Designing a minibinder against a GIY-YIG domain-containing protein

The starting design was a helical minibinder of 88 residues that rested mainly through its first and fourth helices on a GIY-YIG domain-containing protein. All structures and outcomes here were computed rather than measured, so every verdict on binding is a prediction drawn from a modeled interface.

Target sequence, possibly a single domain of the protein: MGEHMVYILQCKDHTFYTGYTSNLQRRLKMHEEGKGAKYTKGRGPFSVLYCASFETKEAAMREEYRIKQLSRSKKQKLITSYIERHETE

Starting binder sequence: SEEKRKENDEFVRMQIESAIRMYKIMNKEKPSKELEELIKLLEKVEEMKFEEIEKELRKVFKKFKGNLELARIVMALIQLAKMMMKSQ

Structure prediction before any mutation:
């Protein structure tokens, strides 16, 4: 089964890209090949800084939209909270 | 399946390689213990189970925890490795 994923990439120019996918593995490969998005073309290499799964497409897309509206500083806080949440696993 | 396992292995290698390239850029190509550890992991990853890859990544995370840029990259790698364990 595919998962509904929201992710944040860091581009080589240090900008963040937020995206949604039902197949993270394929989507990340497309970004590396320059086929992922208009915004990310020519900005590789990329590093994933955040990934979260959702039970439904609607929940994932709602969260993607919310994250896209965040300032860079708030995206960084989101990533820090993500690290803290998973640190003790 | 064997084909899925090969795809997952390639994906993990690709992500570690990308992390190394990204960290080199961030460090202005200077030598670092962080890079040495990631490169050592990449060299071994084909021989490792995903559980072992996760454990090694957590060692890197703990060793260099004060390096926030590296911590961000490595935690995401850990989560990606965990996803591959679940999909095998």
């Amino acid at each position: 089964m595919g998962e509904h994923m929201v992710y944040i990439l860091q581009c080589k120019d240090h900008t963040f890209y937020t995206g949604y996918t039902s197949n993270l593995q394929r989507r990340l490969k497309m970004h590396e090949e320059g086929k992922g998005a208009k915004y990310t073309k020519g900005r590789g290499p990329f590093s994933v800084l955040y990934c979260a799964s959702f039970e439904t497409k609607e929940a994932a897309m709602r969260e993607e939209y919310r994250i896209k509206q965040l300032s860079r500083s708030k995206k960084q806080k989101l990533i820090t909270s993500y690290i803290e949440r998973h640190e003790t696993e | 399946s064997e084909e899925k396992r090969k795809e997952n292995d390639e994906f993990v290698r690709m992500q570690i390689e990308s992390a190394i390239r990204m960290y080199k850029i961030m460090n202005k190509e200077k030598p670092s213990k962080e890079l040495e550890e990631l490169i050592k992991l990449l060299e071994k990853v084909e021989e490792m189970k995903f559980e072992e890859i996760e454990k090694e990544l957590r060692k890197v995370f703990k060793k260099f925890k004060g390096n926030l840029e590296l911590a961000r990259i490595v935690m995401a790698l850990i989560q990606l490795a965990k996803m591959m364990m679940k999909s095998q």

On the binder's first helix, Phe11 lay against target Gln25 and Leu28, Ser18 and Arg21 engaged target Glu32, and Met22 covered a patch around target Gln10 and Phe46. The fourth helix crossed the target strand bearing Val48 and Leu49 and the target helix bearing Tyr82, Ile83 and His86. Binder Lys65 and Lys82 formed salt bridges with target Glu87 and Glu89, respectively. Each step changed the parent sequence, meaning the best design so far, and was judged against it. Residues below are the binder's unless assigned to the target.

Step 1 combined Met22Leu, Leu70Phe and Arg72Pro and was predicted to be advantageous. Leu22 covered much the same patch as methionine, exchanging target Cys11 for Pro45. In the fourth helix, Pro72 kept arginine's contacts with target Ile79 and Ile83, while position 70 had no steady contact before or after. A compact, uncharged ring may have suited those isoleucines, but no change was tested alone. This design became the parent sequence.

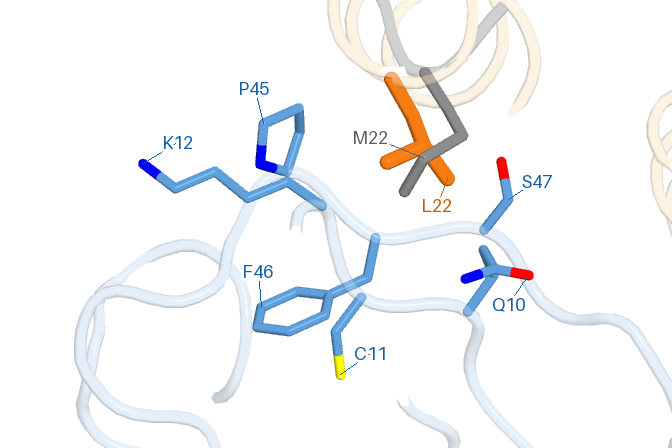
Met22Leu, with the old side chain in gray, the new one in orange, and target residues including Gln10, Lys12 and Pro45 in blue. Throughout, dashed lines are the polar contacts of just the one model drawn; some don't hold up in repeat predictions, and the text doesn't count them.

Step 2, Lys82Asn in the fourth helix, was predicted to be severely damaging. Lysine had paired with target Glu89, whereas the shorter, neutral asparagine found no lasting partner. Since this was the only change, the lost salt bridge was the likeliest cause.

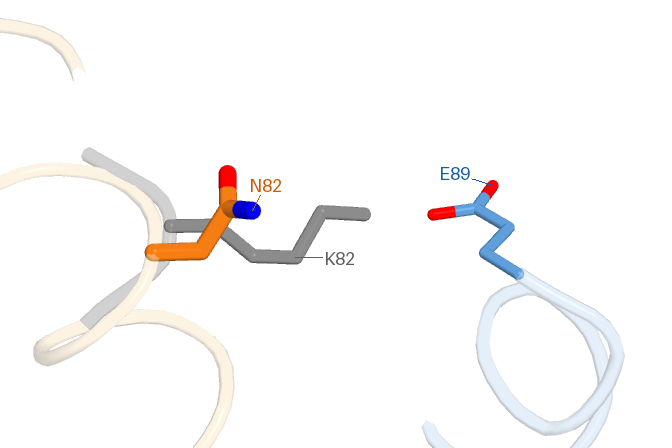
Lys82Asn beside target Glu89.

In step 3, Ala19Leu, Pro72Ala and Ala76Ile were together predicted to be highly damaging. The binder could no longer be placed reliably, so its new contacts were unknown. Ala19 had grazed target Ser47, Ala76 had rested on target Val48 and Leu49, and Pro72 had met the target isoleucines. Larger side chains at the alanine sites may have held the surfaces apart.

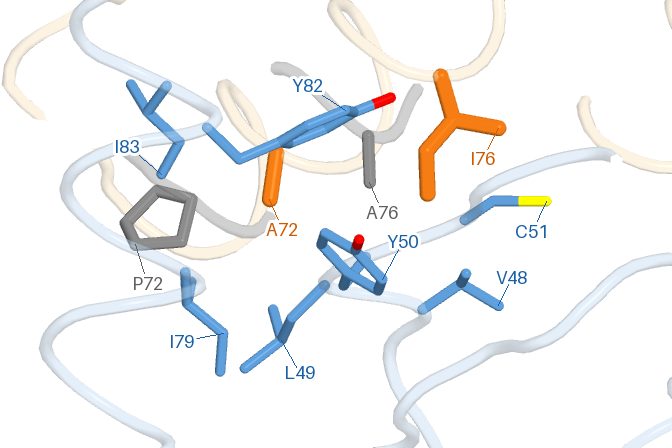
Ala76Ile and Pro72Ala with target Val48, Leu49, Ile79 and Ile83.

Step 4 introduced Ser18Met, Ile73Thr and Ala76Met, a set predicted to be severely damaging. Again no dependable binding arrangement emerged. Methionine lacks the hydroxyl suited to Ser18's hydrogen bond with target Glu32, threonine offers less nonpolar surface than Ile73 had laid on target Ser47, and Met76 may have crowded the target strand. Any of these could have contributed.

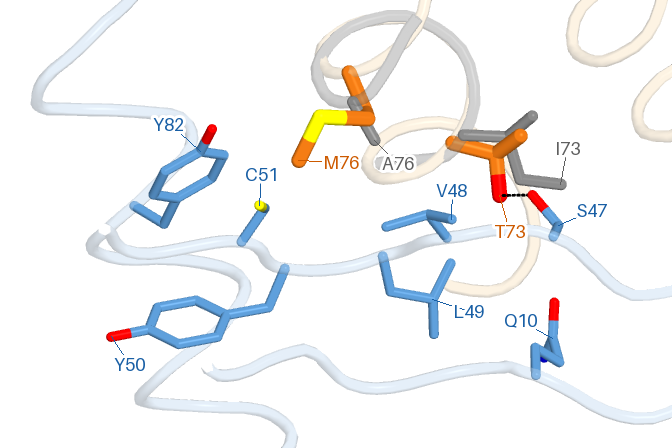
Ala76Met and Ile73Thr with target Ser47, Val48 and Leu49.

Step 5 brought Glu52Asp, Ala76Gly and Gln79Met and was predicted to be advantageous. Gln79 had touched target His86 in the parent sequence, and Met79 lay against both target Tyr82 and His86, plausibly because a flexible, sulfur-containing chain fits well against aromatic rings. Gly76 gave up alanine's packing and only brushed target Val48, while position 52 stayed out of contact. The changes were carried forward together.

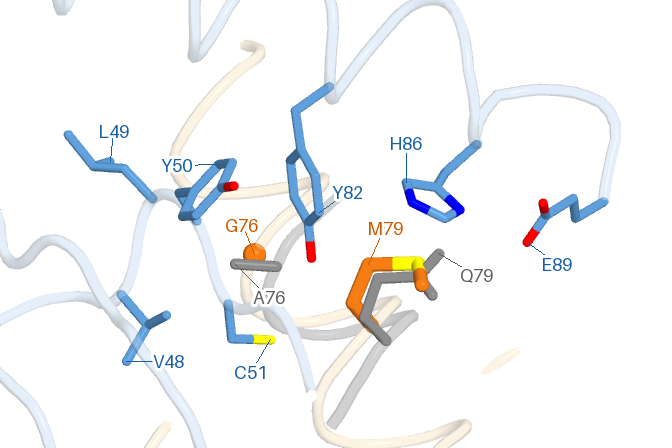
Gln79Met and Ala76Gly with target Val48, Leu49, Tyr82 and His86.

For step 6, Asn8Leu, Leu22Trp and Ser87Tyr, the predicted effect was strongly damaging. Trp22 spread over target Gln10, His14 and Pro45 and hydrogen-bonded to the backbone of target Cys11. Tyr87 traded serine's contact with target Met1 for a hydrogen bond to the backbone of target Gly2, and Leu8 lost a faint touch on target Gln25. Elsewhere, hydrogen bonds from Glu29 to target His14 and from Arg58 to the backbone of target Glu87 vanished, so the bulky rings may have shifted the binder.

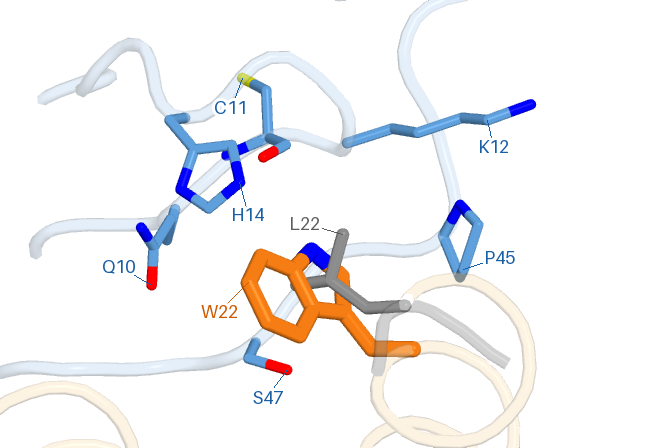
Leu22Trp with target Gln10, Cys11, His14 and Pro45.

Step 7 made Pro72Arg, Gly76Val and Met79Gln, which were predicted to be very damaging. Arg72 additionally reached target Leu49, Val76 pressed on target Val48, Leu49 and Tyr82, and Gln79 kept methionine's partners. Yet the same Glu29 and Arg58 hydrogen bonds disappeared. The branched valine may have acted as a wedge, although the reversions at 72 and 79 could have shared the blame.

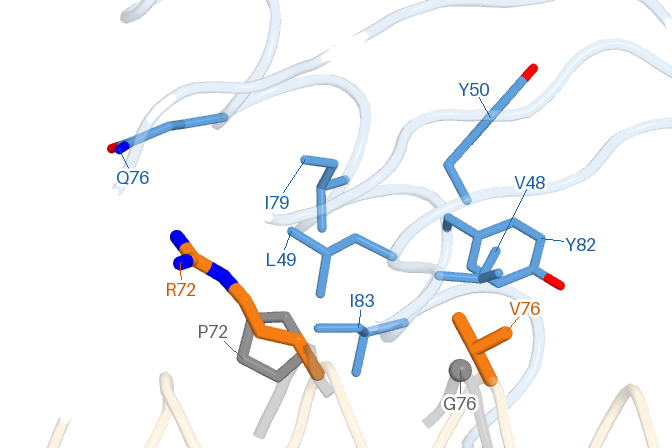
Pro72Arg and Gly76Val with target Val48, Leu49, Ile79, Tyr82 and Ile83.

Phe11Met, alone in step 8, was predicted to be severely damaging. Methionine met the same target residues, Gln25 and Leu28, so the local contacts did not explain the result. The broad, rigid ring may have seated the first helix better, since more distant contacts, including Leu80 on target Val48, were lost without it.

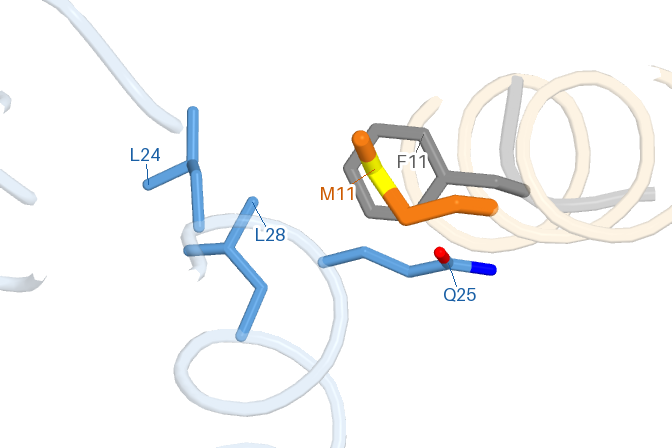
Phe11Met with target Leu24, Gln25 and Leu28.

Step 9 joined Arg21Phe, Arg58His and Met75Leu and was predicted to be highly damaging. Phe21 stayed on target Pro45 but forfeited the salt bridge with target Glu32. From the third helix, Arg58 had hydrogen-bonded to the target backbone at His86, Glu87 and Glu89, whereas the shorter histidine scarcely reached the last of these. Leu75 exchanged target Glu87 for Tyr82. Losing the arginines' polar interactions was a plausible cause.

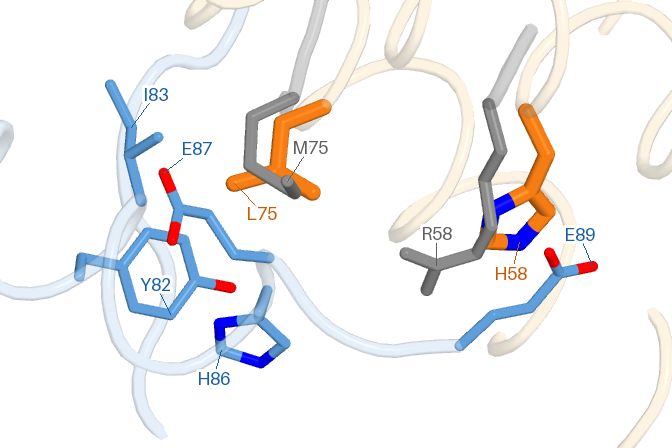
Met75Leu and Arg58His with target Tyr82, Ile83, His86, Glu87 and Glu89.

Step 10, Met84Val, was predicted to be tolerated, with essentially no difference. Late in the fourth helix, methionine had lain against target Met1, while valine only skimmed target Gln25. The methionine contact therefore seemed dispensable, but the parent sequence was retained.

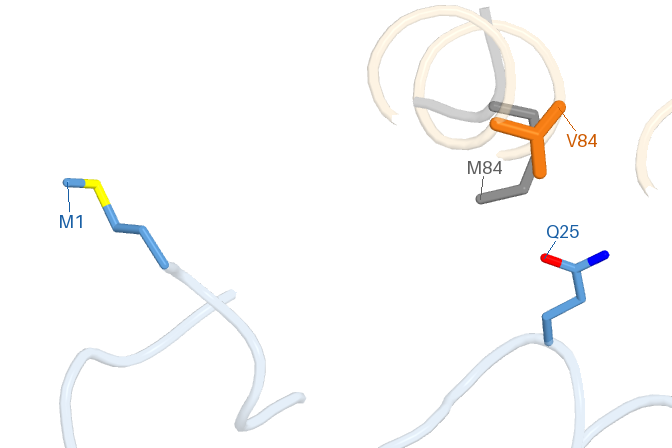
Met84Val with target Met1 and Gln25.

In step 11, Ala19Ile, Glu29Arg and Leu68Phe were predicted to be severely damaging. The model gave no trustworthy placement for the binder. Glu29 had hydrogen-bonded to target His14, while Ala19 and the loop residue Leu68 had lightly touched target Ser47 and Gln76, respectively. As in step 3, crowding at position 19 was possible but unproven.

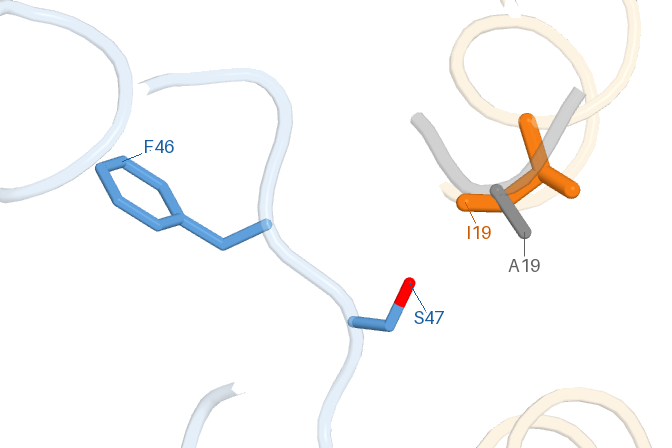
Ala19Ile with target Phe46 and Ser47.

Step 12 tested Gly76Asn, and its predicted effect was strongly damaging. Where glycine had hardly met the target, asparagine contacted target Val48, Leu49, Tyr50 and Tyr82, hydrogen-bonding to the Leu49 backbone and to Tyr82. Meanwhile, Glu29 lost target His14 and Arg58 lost the target backbone at His86 and Glu87. This isolated change suggested that filling the space at 76 disturbed the wider fit, however attractive the local contacts looked.

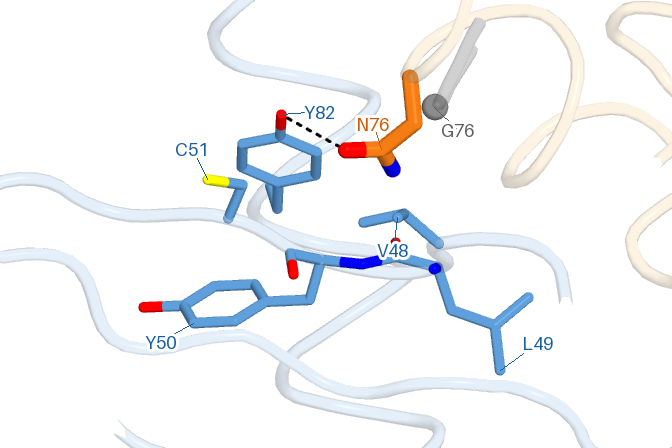
Gly76Asn with target Val48, Leu49, Tyr50 and Tyr82.

Step 13 tested Met75Phe, which was predicted to be advantageous. In the fourth helix, phenylalanine kept methionine's contacts with target Ile83, His86 and Glu87 and added target Tyr82. A flat aromatic ring probably complemented this ring-rich face of the target helix, outweighing losses elsewhere such as Pro72 on target Ile79. The change entered the parent sequence.

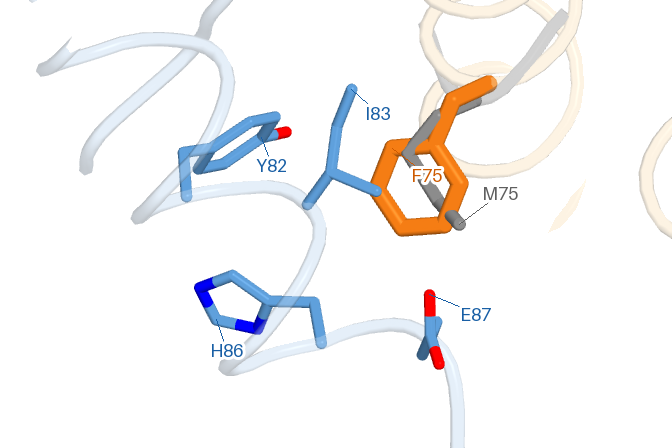
Met75Phe with target Tyr82, Ile83, His86 and Glu87.

Leu22Gln, Phe64Val and Phe70Leu made up step 14 and were predicted to be damaging. Leucine had rested on target Gln10, Lys12 and Pro45. Glutamine hydrogen-bonded to target Gln10, Ser47 and the Pro45 backbone, while Glu29 lost target His14. Positions 64 and 70 had no steady target contact in either form, so any effect of theirs was presumably indirect, perhaps through the binder's own packing.

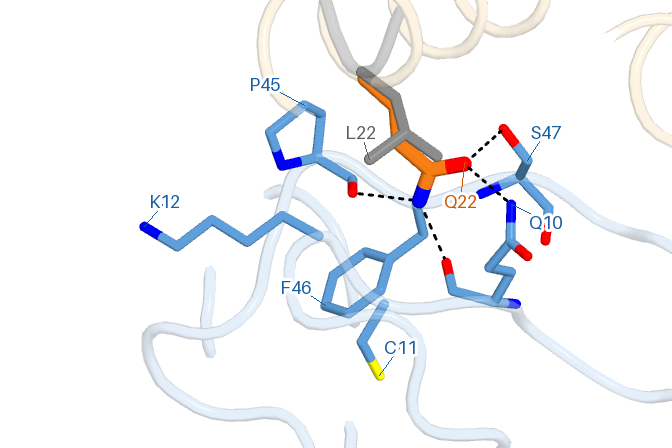
Leu22Gln with target Gln10, Pro45, Phe46 and Ser47.

Step 15 placed Met14Glu, Ala19Gly and Leu22Gln in the first helix and was likewise predicted to be damaging. Gln22 formed similar hydrogen bonds, and Glu29 again lost its partner. Position 14 had no steady contact before or after, and Gly19 grazed target Ser47 as alanine had. Glycine may have loosened the helix, but the contacts did not settle the cause.

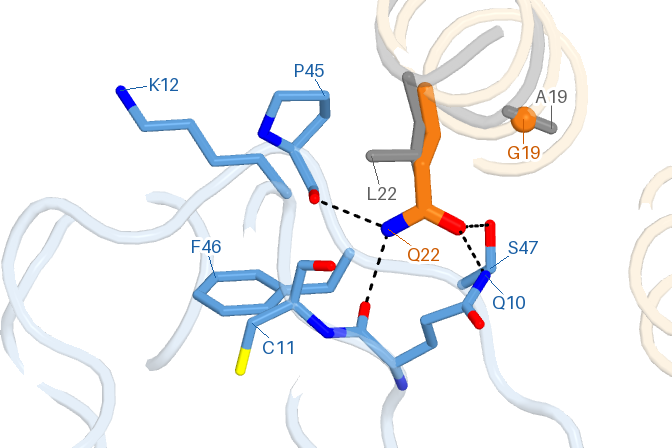
Leu22Gln and Ala19Gly with target Gln10, Cys11, Pro45 and Ser47.

With Ala19Leu, Arg21Lys and Pro72Asp, step 16 was predicted to be severely damaging. The binder's position became uncertain, as it had whenever Ala19 was enlarged. Lysine preserved the charge that had paired with target Glu32, though with less reach, and aspartate put a charge where proline had met the nonpolar target Ile83. Their effects could not be separated.

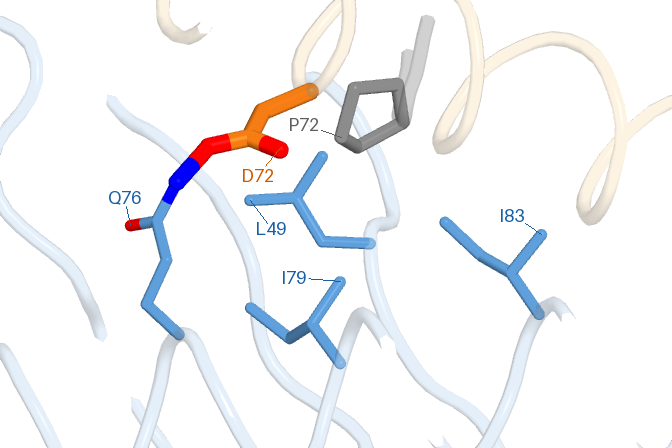
Pro72Asp with target Leu49, Gln76, Ile79 and Ile83.

Step 17 combined Leu22Gln, Glu46Leu and Met85Leu and was predicted to be tolerated, about level with the parent sequence, which was kept. Gln22 replaced leucine's packing with hydrogen bonds to target Gln10 and the Pro45 backbone, and positions 46 and 85 stayed off the interface. Glutamine was thus acceptable here, suggesting that steps 14 and 15 suffered from their accompanying changes or from losing the Glu29 hydrogen bond.

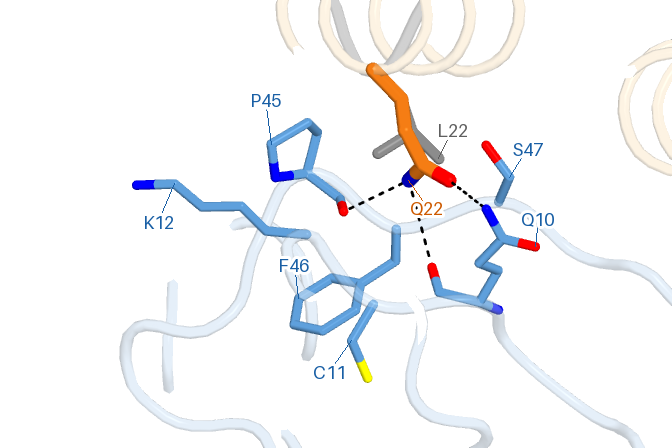
Leu22Gln with target Gln10, Lys12 and Pro45.

In step 18, Pro72Ala, Ile73Trp and Phe75His were predicted to be highly damaging. Ala72 only skimmed target Ile83 and its surroundings, Trp73 extended from target Ser47 to Gln10 and Leu49, and His75 lost target Glu87. Glu29 and Arg58 also lost their hydrogen bonds to the target. Added bulk over the target strand and thinner packing on the target helix may together have unsettled the binder.

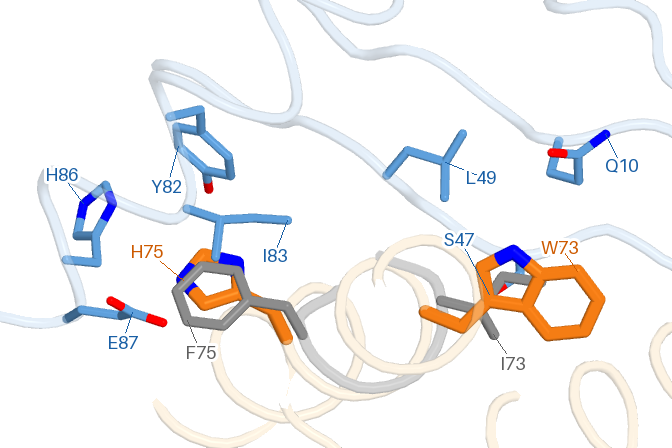
Phe75His and Ile73Trp with target Ser47, Leu49, Tyr82, His86 and Glu87.

The best design was the one from step 13, predicted to be far better than the start. It carried Met22Leu, Glu52Asp, Leu70Phe, Arg72Pro, Met75Phe, Ala76Gly and Gln79Met.

Final binder sequence: SEEKRKENDEFVRMQIESAIRLYKIMNKEKPSKELEELIKLLEKVEEMKFEDIEKELRKVFKKFKGNLEFAPIVFGLIMLAKMMMKSQ

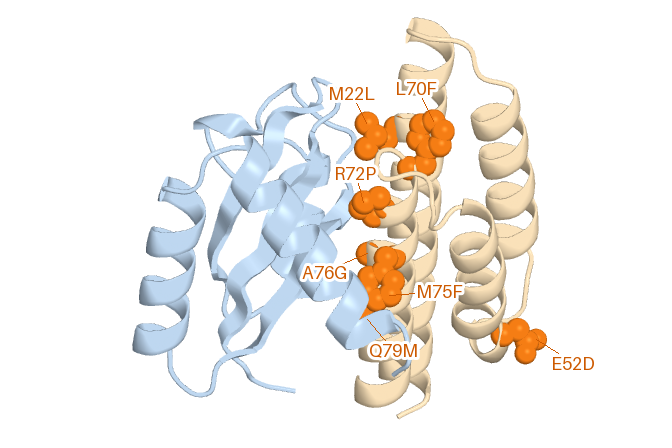
The whole final complex, with the target in pale blue, the binder in pale orange, and side chains that differ from the start as orange spheres.

Against this target, the predictions favored phenylalanine at binder position 11, on target Gln25 and Leu28, phenylalanine at 75, on the target helix around Tyr82 and His86, and lysine at 82, opposite target Glu89. Each had support from a single change. Evidence from combined changes favored proline at 72, methionine at 79, arginine at 21 for target Glu32, and arginine at 58 for the backbone near the target's end. Position 22 accepted leucine or, in one setting, glutamine, and position 84 accepted methionine or valine.

The predictions also favored staying small beside the target strand, with glycine at 76 and, less certainly, alanine at 19. They disfavored bulk at those sites and the removal of positive side chains facing the target's glutamates. New local contacts were a poor bargain when they came with the loss of hydrogen bonds elsewhere, such as those made by Glu29 and, often alongside it, Arg58.